# Computational notebook: antibody Fv mutants against a bacterial peptidyl-prolyl cis-trans isomerase

Target, a peptidyl-prolyl cis-trans isomerase from Bacteria (possibly one domain of it): MRRVLEGDTVSLHLVARVAGTGELLDSTRETNEPLSFVVGRHTVIPGLEDAVTGMSVGEVRSVDVSPERAFGLRDERRVTEIERDRVPPEAEEGDILRVDGAPMKVIEITGSFVVVDGNHPLAGKALSLEVELLDIAGVAPAAGGAPA

Starting design, an antibody Fv with each chain numbered sequentially: VH: EVQLQQSGPELVQPGASVKISCKTSGYTFTDDFIHWVKQSHGKSLEWIGGINPDTGGPSYKQSFKDKATLTVDKSSSTAYMELNSLTSEDSAVYYCATERFDYWGQGTLVTVSA VL: DILLTQSPAILSVSPGERVSFSCRASQSVNQFLHWFQQRINGSPRLLIEYATLPQSGIPSRFSGSGSGTDFTLTINSVESEDIADYYCQQSGLFRITFGSGTKLEIK

Predicted starting complex, target first:
Amino acid sequence: MRRVLEGDTVSLHLVARVAGTGELLDSTRETNEPLSFVVGRHTVIPGLEDAVTGMSVGEVRSVDVSPERAFGLRDERRVTEIERDRVPPEAEEGDILRVDGAPMKVIEITGSFVVVDGNHPLAGKALSLEVELLDIAGVAPAAGGAPA
Amino acid sequence: EVQLQQSGPELVQPGASVKISCKTSGYTFTDDFIHWVKQSHGKSLEWIGGINPDTGGPSYKQSFKDKATLTVDKSSSTAYMELNSLTSEDSAVYYCATERFDYWGQGTLVTVSA
Amino acid sequence: DILLTQSPAILSVSPGERVSFSCRASQSVNQFLHWFQQRINGSPRLLIEYATLPQSGIPSRFSGSGSGTDFTLTINSVESEDIADYYCQQSGLFRITFGSGTKLEIK
């Protein structure tokens, strides 16, 4: 029974949710358009590469993926303070502002300053993945070293 | 200044292949995924796939996984897309773009005619 | 893929008028909805990120609103240079989808 190895090209269905809340993030099933990628090449989050490794065609796996294996931990260096008078007076928590060219989310407003957050919106969040492997294509059946 | 410079227009016969280049400058090539997008005449934009230029690993929309091959050359900071077995339905403008789509190439017109 | 439906397909307005472009997603995309302008013979140009955040250098007459499934791009006083096609786009975890587009015409 062939199983997914690093370097294989896989095609799969994926349903991804925020762990805990269940908020849907992506689903290939609604449009029946599978995702295809080469395992071990960092084109998808590490947790998805972990989940597909060792799967056989037709297998379905449900896995929880830690933030470290998804979009990373929050990086506190991406959280900064700016003076309140540099921010529109109508700004509210949750608003997105452009700060020094970068999108930043307002996470706290005080009378003196505003705390803005440049982290990826999913940083620090665990994910729940349901993966169905549809196909494995690659060099695993070929013996003896075709060039990569 | 970030720039993505694509190769010029292609007039090709059905069944042929074409390889489009996307040369980048003004940023560190390996920092951003490169996306490829198709736009048929009078139609919307359609994402083909993307490539991690550090690893050379591609990801494809399923409908393009047997049509397109994405590669990179780090030494020249250039991404490539090869389209195979061309038909008239492949006639389109093809774009490369940076990860956030804040920079786009100028487009490459591919015309497939008998 | 998430279906992005833009309406109307064509907007025809006079200079100085306010115009709104609608984009509706088949499922929630949260704030990961972006707007692009494409002038004739030009490449797409990113206008608005994350539904509401204008790119640097975009005229202040452009604004975005909405969240979840219903999104709007607004030009509060249309100028002749705004003649273009406008597209919404969602950025998923592993996939990108573009909307059907709306053509803006100026009378």

All structures and binding outcomes below were computed; none was measured.

## 1. Light L53T

With light L53T made, the starting design, which was the first working design, was predicted to remain by far the better binder of the target. L53 sits in CDR-L2, where its side chain packed against the target's I96, L97, R98 and P103. The mutant's model gave no dependable placement for T53, so no replacement contacts could be read. Threonine is smaller and more polar than leucine, and probably suited this largely hydrophobic patch less well. The working design kept L53.

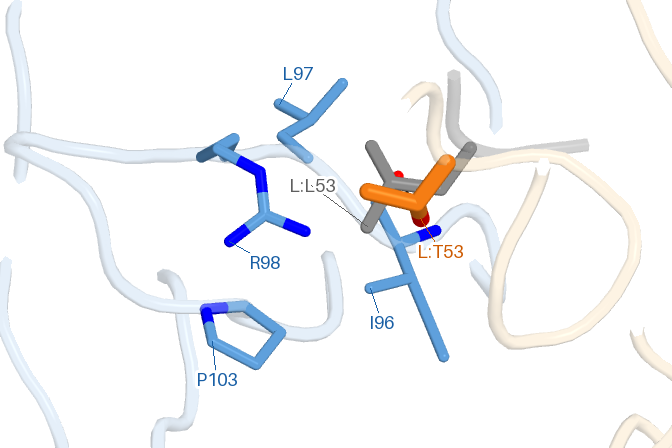
Close-up of light L53T with the target's I96, L97, R98 and P103; the old side chain is gray, the new one orange and the target's residues blue. In every panel, a dashed line is a polar contact in that particular model; some don't hold up in repeat predictions, and the text doesn't count them.

## 2. Heavy F33D

For the heavy F33D mutant, the predicted strength of binding persisted, roughly equal to that of the working design. F33, in CDR-H1, had packed on the target's T43. The substitution swapped a large aromatic side chain for a small, negatively charged one, and D33 held no lasting contact with the target. Since losing the T43 contact cost little in the prediction, the aromatic ring was probably contributing little here. F33 stayed in the working design.

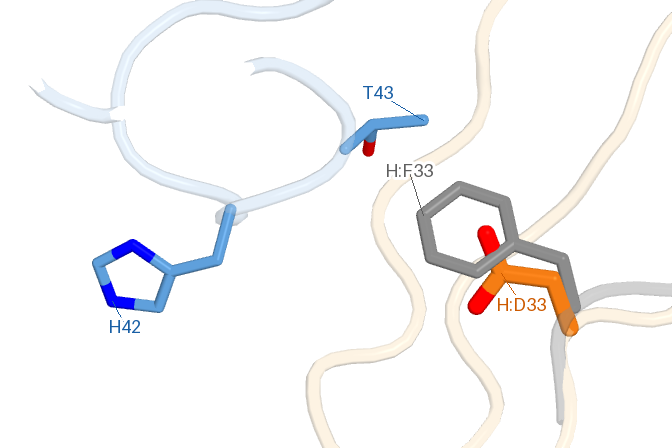
Close-up of heavy F33D with the target's H42 and T43.

## 3. Light E49F

The modelled complex suggested that light E49F loosened binding to the target greatly. E49 is a framework residue beside CDR-L2, and its negative charge formed a salt bridge with the target's positively charged R98. Phenylalanine is uncharged and cannot form that bridge, and its position in the mutant's model was too uncertain to show any contact taking its place. Loss of the charge pairing is the likeliest reason for the drop. E49 was retained.

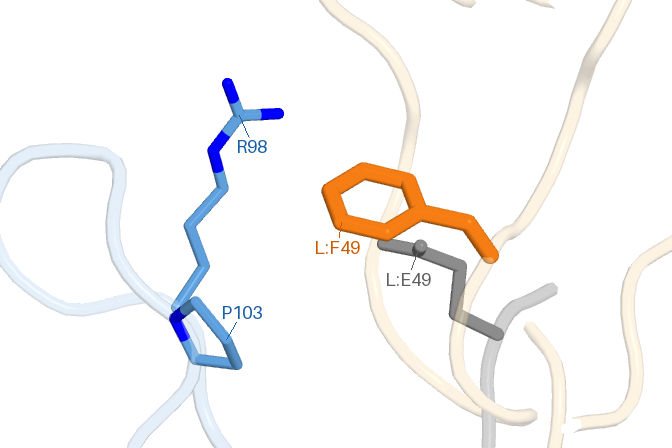
Close-up of light E49F with the target's R98 and P103.

## 4. Heavy N52Y + G57S

Predicted affinity after heavy N52Y + G57S stood far below that of the working design. Both positions lie in CDR-H2. The side chain of N52 had hydrogen-bonded to the backbone of the target's H42, while G57 had only brushed R41 and T43. Neither Y52 nor S57 could be placed reliably in the mutant. Tyrosine is much bulkier than asparagine and may have fitted poorly, but with two substitutions made together, the loss could not be assigned to either one. Neither was carried forward.

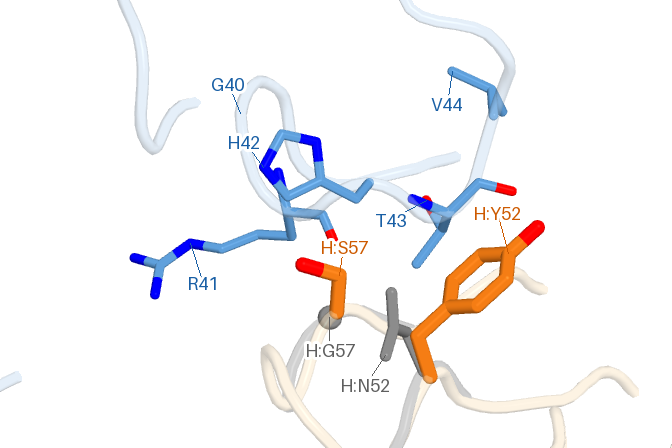
Close-up of heavy N52Y + G57S, the mutant laid onto the earlier design's pose, with the target's G40, R41, H42, T43 and V44.

## 5. Light G92K

The model said light G92K left the interface with the target about as strong as before. G92, in CDR-L3, had made only marginal contact with the target's D26. K92 reached further: its side chain hydrogen-bonded to the backbone of L24 and L25 and also packed on L25. Those additions might have been expected to help, yet no predicted gain followed, and the contacts do not show what offset them. The working design kept G92.

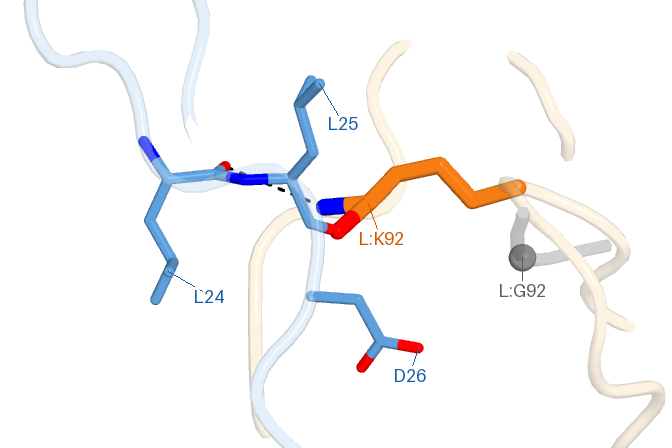
Close-up of light G92K with the target's L24, L25 and D26.

## 6. Heavy S59D

With heavy S59D made, the working design was predicted to stay the better binder of the target, by a plain margin. S59 lies near the end of CDR-H2, where it had lightly touched the target's L35, S36, F37 and T43. D59 had no trustworthy position in the mutant's model. Aspartate brings a full negative charge to a site bordered by leucine and phenylalanine, an environment that probably offered it little compensation. S59 remained.

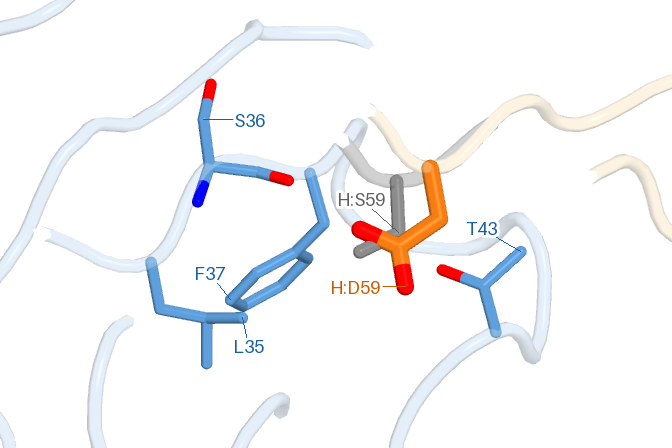
Close-up of heavy S59D with the target's L35, S36, F37 and T43.

## 7. Light F32V

For the light F32V mutant, the predicted strength of binding grew. F32, in CDR-L1, had packed on the target's P121. The smaller V32 made no stable contact with the target, so the improvement came despite a lost contact rather than through a new one. The contacts listed for this position do not explain the gain; they show only that the aromatic packing on P121 was dispensable in the prediction. F32V was carried forward, and the mutant became the working design.

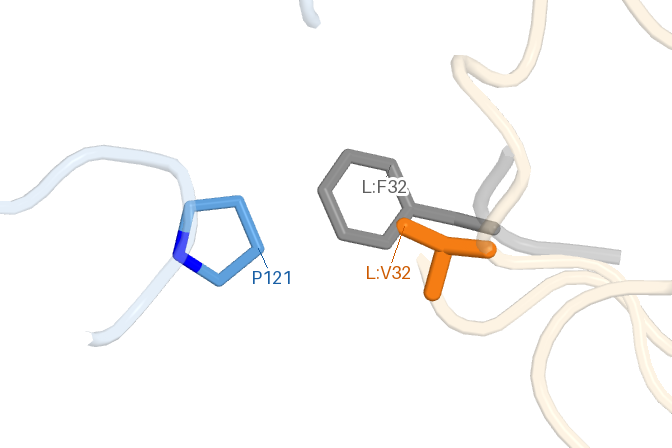
Close-up of light F32V with the target's P121.

## 8. Heavy R100K

The modelled complex suggested that heavy R100K, added to F32V, tightened binding to the target. R100, in CDR-H3, had placed its positive charge close to that of the target's R98. Lysine is also positively charged, but K100 made no steady contact with the target, so the improvement may reflect less crowding between like charges. Elsewhere, the side chain of light R95 lost a hydrogen bond to the backbone of the target's E33, which evidently did not cancel the predicted gain. The working design now held light F32V and heavy R100K.

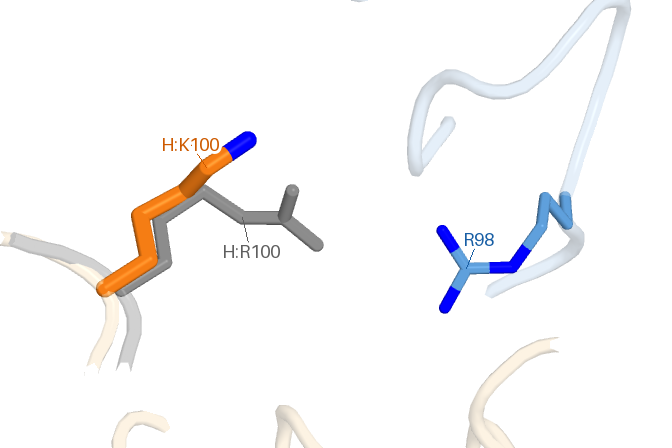
Close-up of heavy R100K with the target's R98.

## 9. Light Q31S

Predicted affinity after light Q31S stood about level with that of the working design. Q31, in CDR-L1, had touched the target's I96 only slightly; the shorter S31 touched L25 just as slightly. Other contacts shifted too. The backbone of heavy G57 gained a hydrogen bond to T43, and light F94 packed on D26, while the side chain of heavy S59 lost its hydrogen bond to the backbone of S36. These gains and losses may have roughly balanced. Q31S was not carried forward.

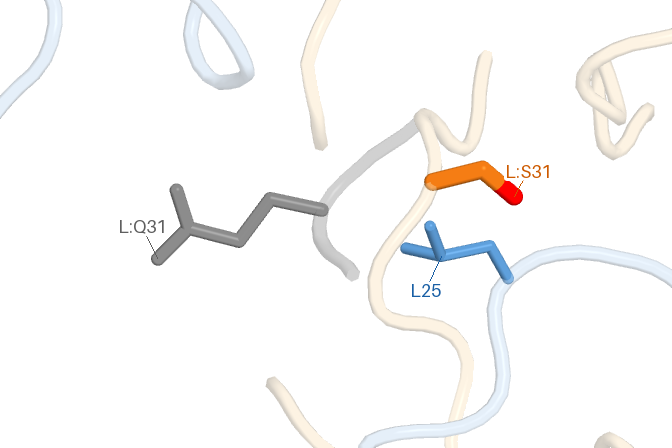
Close-up of light Q31S, the old binder laid onto the new pose, with the target's L25.

## 10. Heavy G57Y

The model said heavy G57Y severely weakened the interface with the target. This CDR-H2 glycine, which has no side chain beyond a hydrogen, lay lightly against the target's R41 and T43. Tyrosine adds a large aromatic ring at that close approach, and the model could not settle where Y57 belonged. The added bulk was probably difficult to accommodate. This result concerned tyrosine alone and did not reveal how much G57S had contributed to the earlier double mutant. G57 stayed.

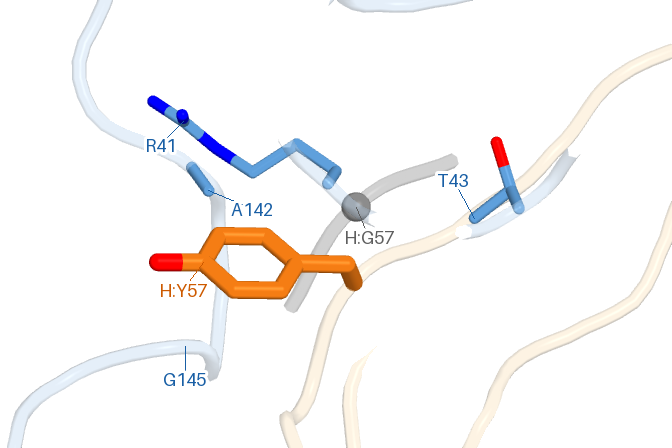
Close-up of heavy G57Y with the target's R41, T43, A142 and G145.

## 11. Heavy S59I

With heavy S59I made, the working design was predicted to be outperformed as a binder of the target. In that design, the side chain of S59 had hydrogen-bonded to the backbone of the target's S36. I59 gave up that bond and packed on L35, F37 and T43 instead. A larger, hydrophobic side chain probably suited the leucine and phenylalanine here better than serine did, and the same reading fits the poor showing of charged D59. Elsewhere, the side chain of light N30 gained a hydrogen bond to E23, and light R95 packed on L35. S59I joined F32V and R100K in the working design.

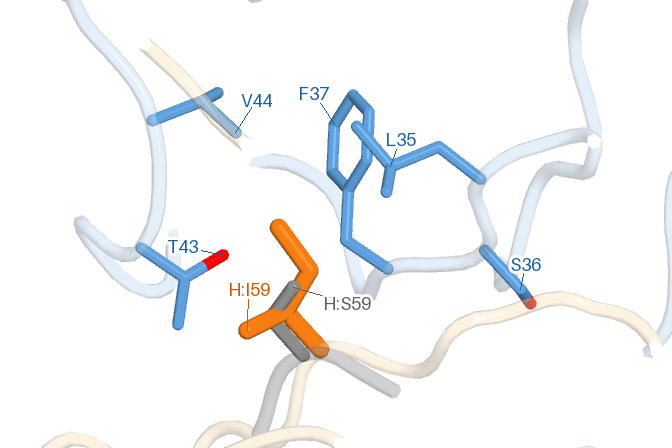
Close-up of heavy S59I with the target's L35, S36, F37, T43 and V44.

## 12. Heavy P58A

For the heavy P58A mutant, the predicted strength of binding shrank. P58, next to I59 in CDR-H2, had packed its side chain on the target's V38. In the mutant, A58 formed a backbone-to-backbone hydrogen bond with V38 but no longer packed on it. The new bond evidently did not make up for what was lost. Alanine's smaller side chain offers less hydrophobic surface, which probably accounts for part of the decline. P58 was kept.

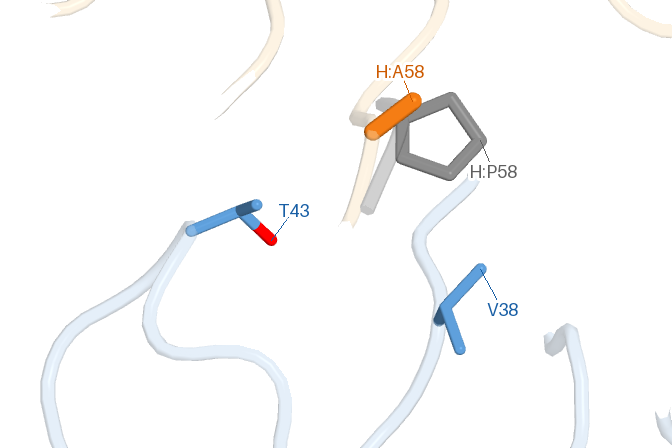
Close-up of heavy P58A with the target's V38 and T43.

## 13. Light L53F

The modelled complex suggested that light L53F loosened binding to the target, though less drastically than L53T had against the starting design. F53 still packed on the target's I96, L97 and R98 but lost P103. Elsewhere, heavy K65 gained a salt bridge with the target's D135, without rescuing the prediction. Phenylalanine is hydrophobic like leucine, so hydrophobicity alone was evidently not enough; its larger, flat ring probably matched this patch less closely. L53 remained in the working design.

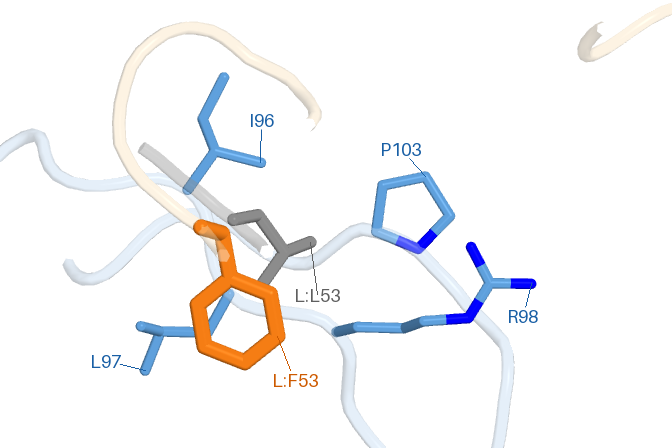
Close-up of light L53F with the target's I96, L97, R98 and P103.

## 14. Heavy N52Y

Predicted affinity after heavy N52Y stood far below that of the working design. The side chain of N52 had hydrogen-bonded to the backbone of the target's H42; Y52 lost that bond and merely grazed T43. The backbone of heavy G56 gained a hydrogen bond to R41, but heavy F33 no longer packed on T43, and the side chain of heavy Q62 lost its hydrogen bond to S11. Tyrosine's bulk probably disturbed this part of the interface. Tested alone, N52Y was enough for a large predicted loss, although the share of G57S in the earlier pair stayed unknown. N52 was kept.

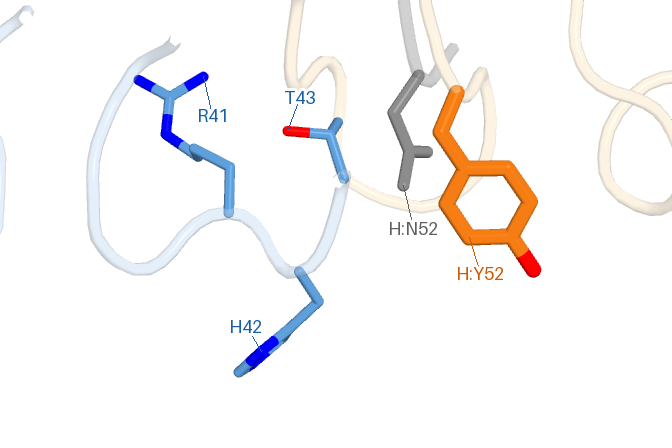
Close-up of heavy N52Y with the target's R41, H42 and T43.

## 15. Heavy F33K + light R95L

The model said heavy F33K + light R95L strengthened the interface with the target. In CDR-H1, F33 had packed on the target's T43; the side chain of K33 hydrogen-bonded to that residue's backbone instead. In CDR-L3, R95 had formed a salt bridge with D26, hydrogen-bonded to the backbone of S27, and packed on T28 and L35. L95 gave up the charge pairing but packed on D26, T28 and L35, while its backbone hydrogen-bonded to D26.

Other contacts appeared as well: heavy N52 packed on T43, the backbone of heavy G57 hydrogen-bonded to T43, and the side chain of light S26 hydrogen-bonded to E30. Leucine's hydrophobic side chain is a plausible partner for L35, but the predicted gain belonged to the pair and could not be divided between them. Both substitutions were carried forward.

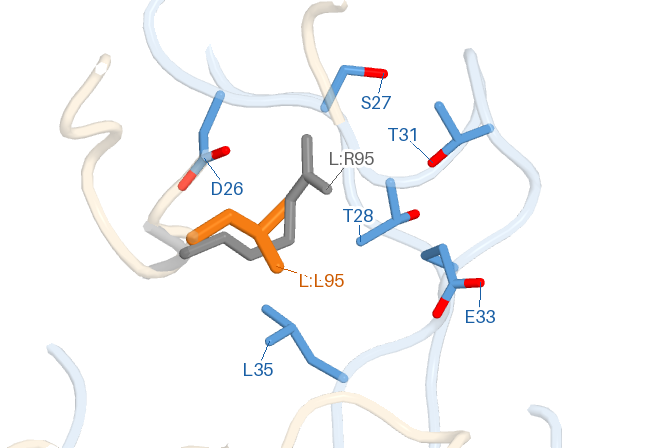
Close-up of light R95L with the target's D26, S27, T28, T31, E33 and L35.

## Final design

The last mutant was the overall best, with a large predicted improvement over the starting design. It carried light F32V, heavy R100K, heavy S59I, heavy F33K and light R95L.

Final design sequence: VH: EVQLQQSGPELVQPGASVKISCKTSGYTFTDDKIHWVKQSHGKSLEWIGGINPDTGGPIYKQSFKDKATLTVDKSSSTAYMELNSLTSEDSAVYYCATEKFDYWGQGTLVTVSA VL: DILLTQSPAILSVSPGERVSFSCRASQSVNQVLHWFQQRINGSPRLLIEYATLPQSGIPSRFSGSGSGTDFTLTINSVESEDIADYYCQQSGLFLITFGSGTKLEIK

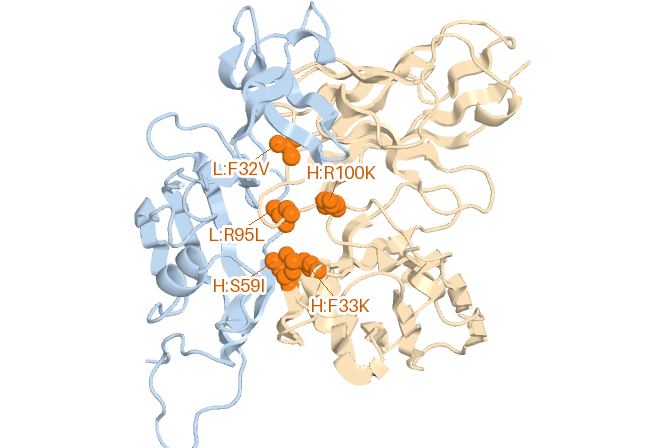
The whole final complex, with the target pale blue, the binder pale orange and the side chains that differ from the start shown as orange spheres.

## What this target wants from a binder

The predictions favored a light chain that grips the target's I96 to P103 stretch with two different chemistries. Light L53 should stay leucine among the residues tried: threonine was much worse and phenylalanine plainly worse. Beside it, light E49 should keep its negative charge facing R98, since uncharged phenylalanine was strongly disfavored.

On the heavy chain, CDR-H2 carried much of the sensitivity. Position 52 favored asparagine, with its bond to the H42 backbone, over bulky tyrosine. Position 57 favored glycine over tyrosine; serine there was never tested alone. Position 58 favored proline's packing on V38 over alanine. Position 59 favored hydrophobic isoleucine against L35 and F37, with serine behind it and charged aspartate worse than serine.

Some sites were more forgiving. Light G92K and Q31S changed little, and light F32 could become valine with a predicted benefit that the contacts left unexplained. At heavy 100, lysine was favored over arginine near R98. Heavy 33 tolerated aspartate in the starting design, and lysine there was favored only together with light R95L, so neither change has a separate verdict.

The things to avoid, then, are large aromatic side chains at heavy 52 and 57, a negative charge at heavy 59, and loss of the charge at light 49. New contacts alone were a poor guide: several mutants gained one without any predicted improvement in binding.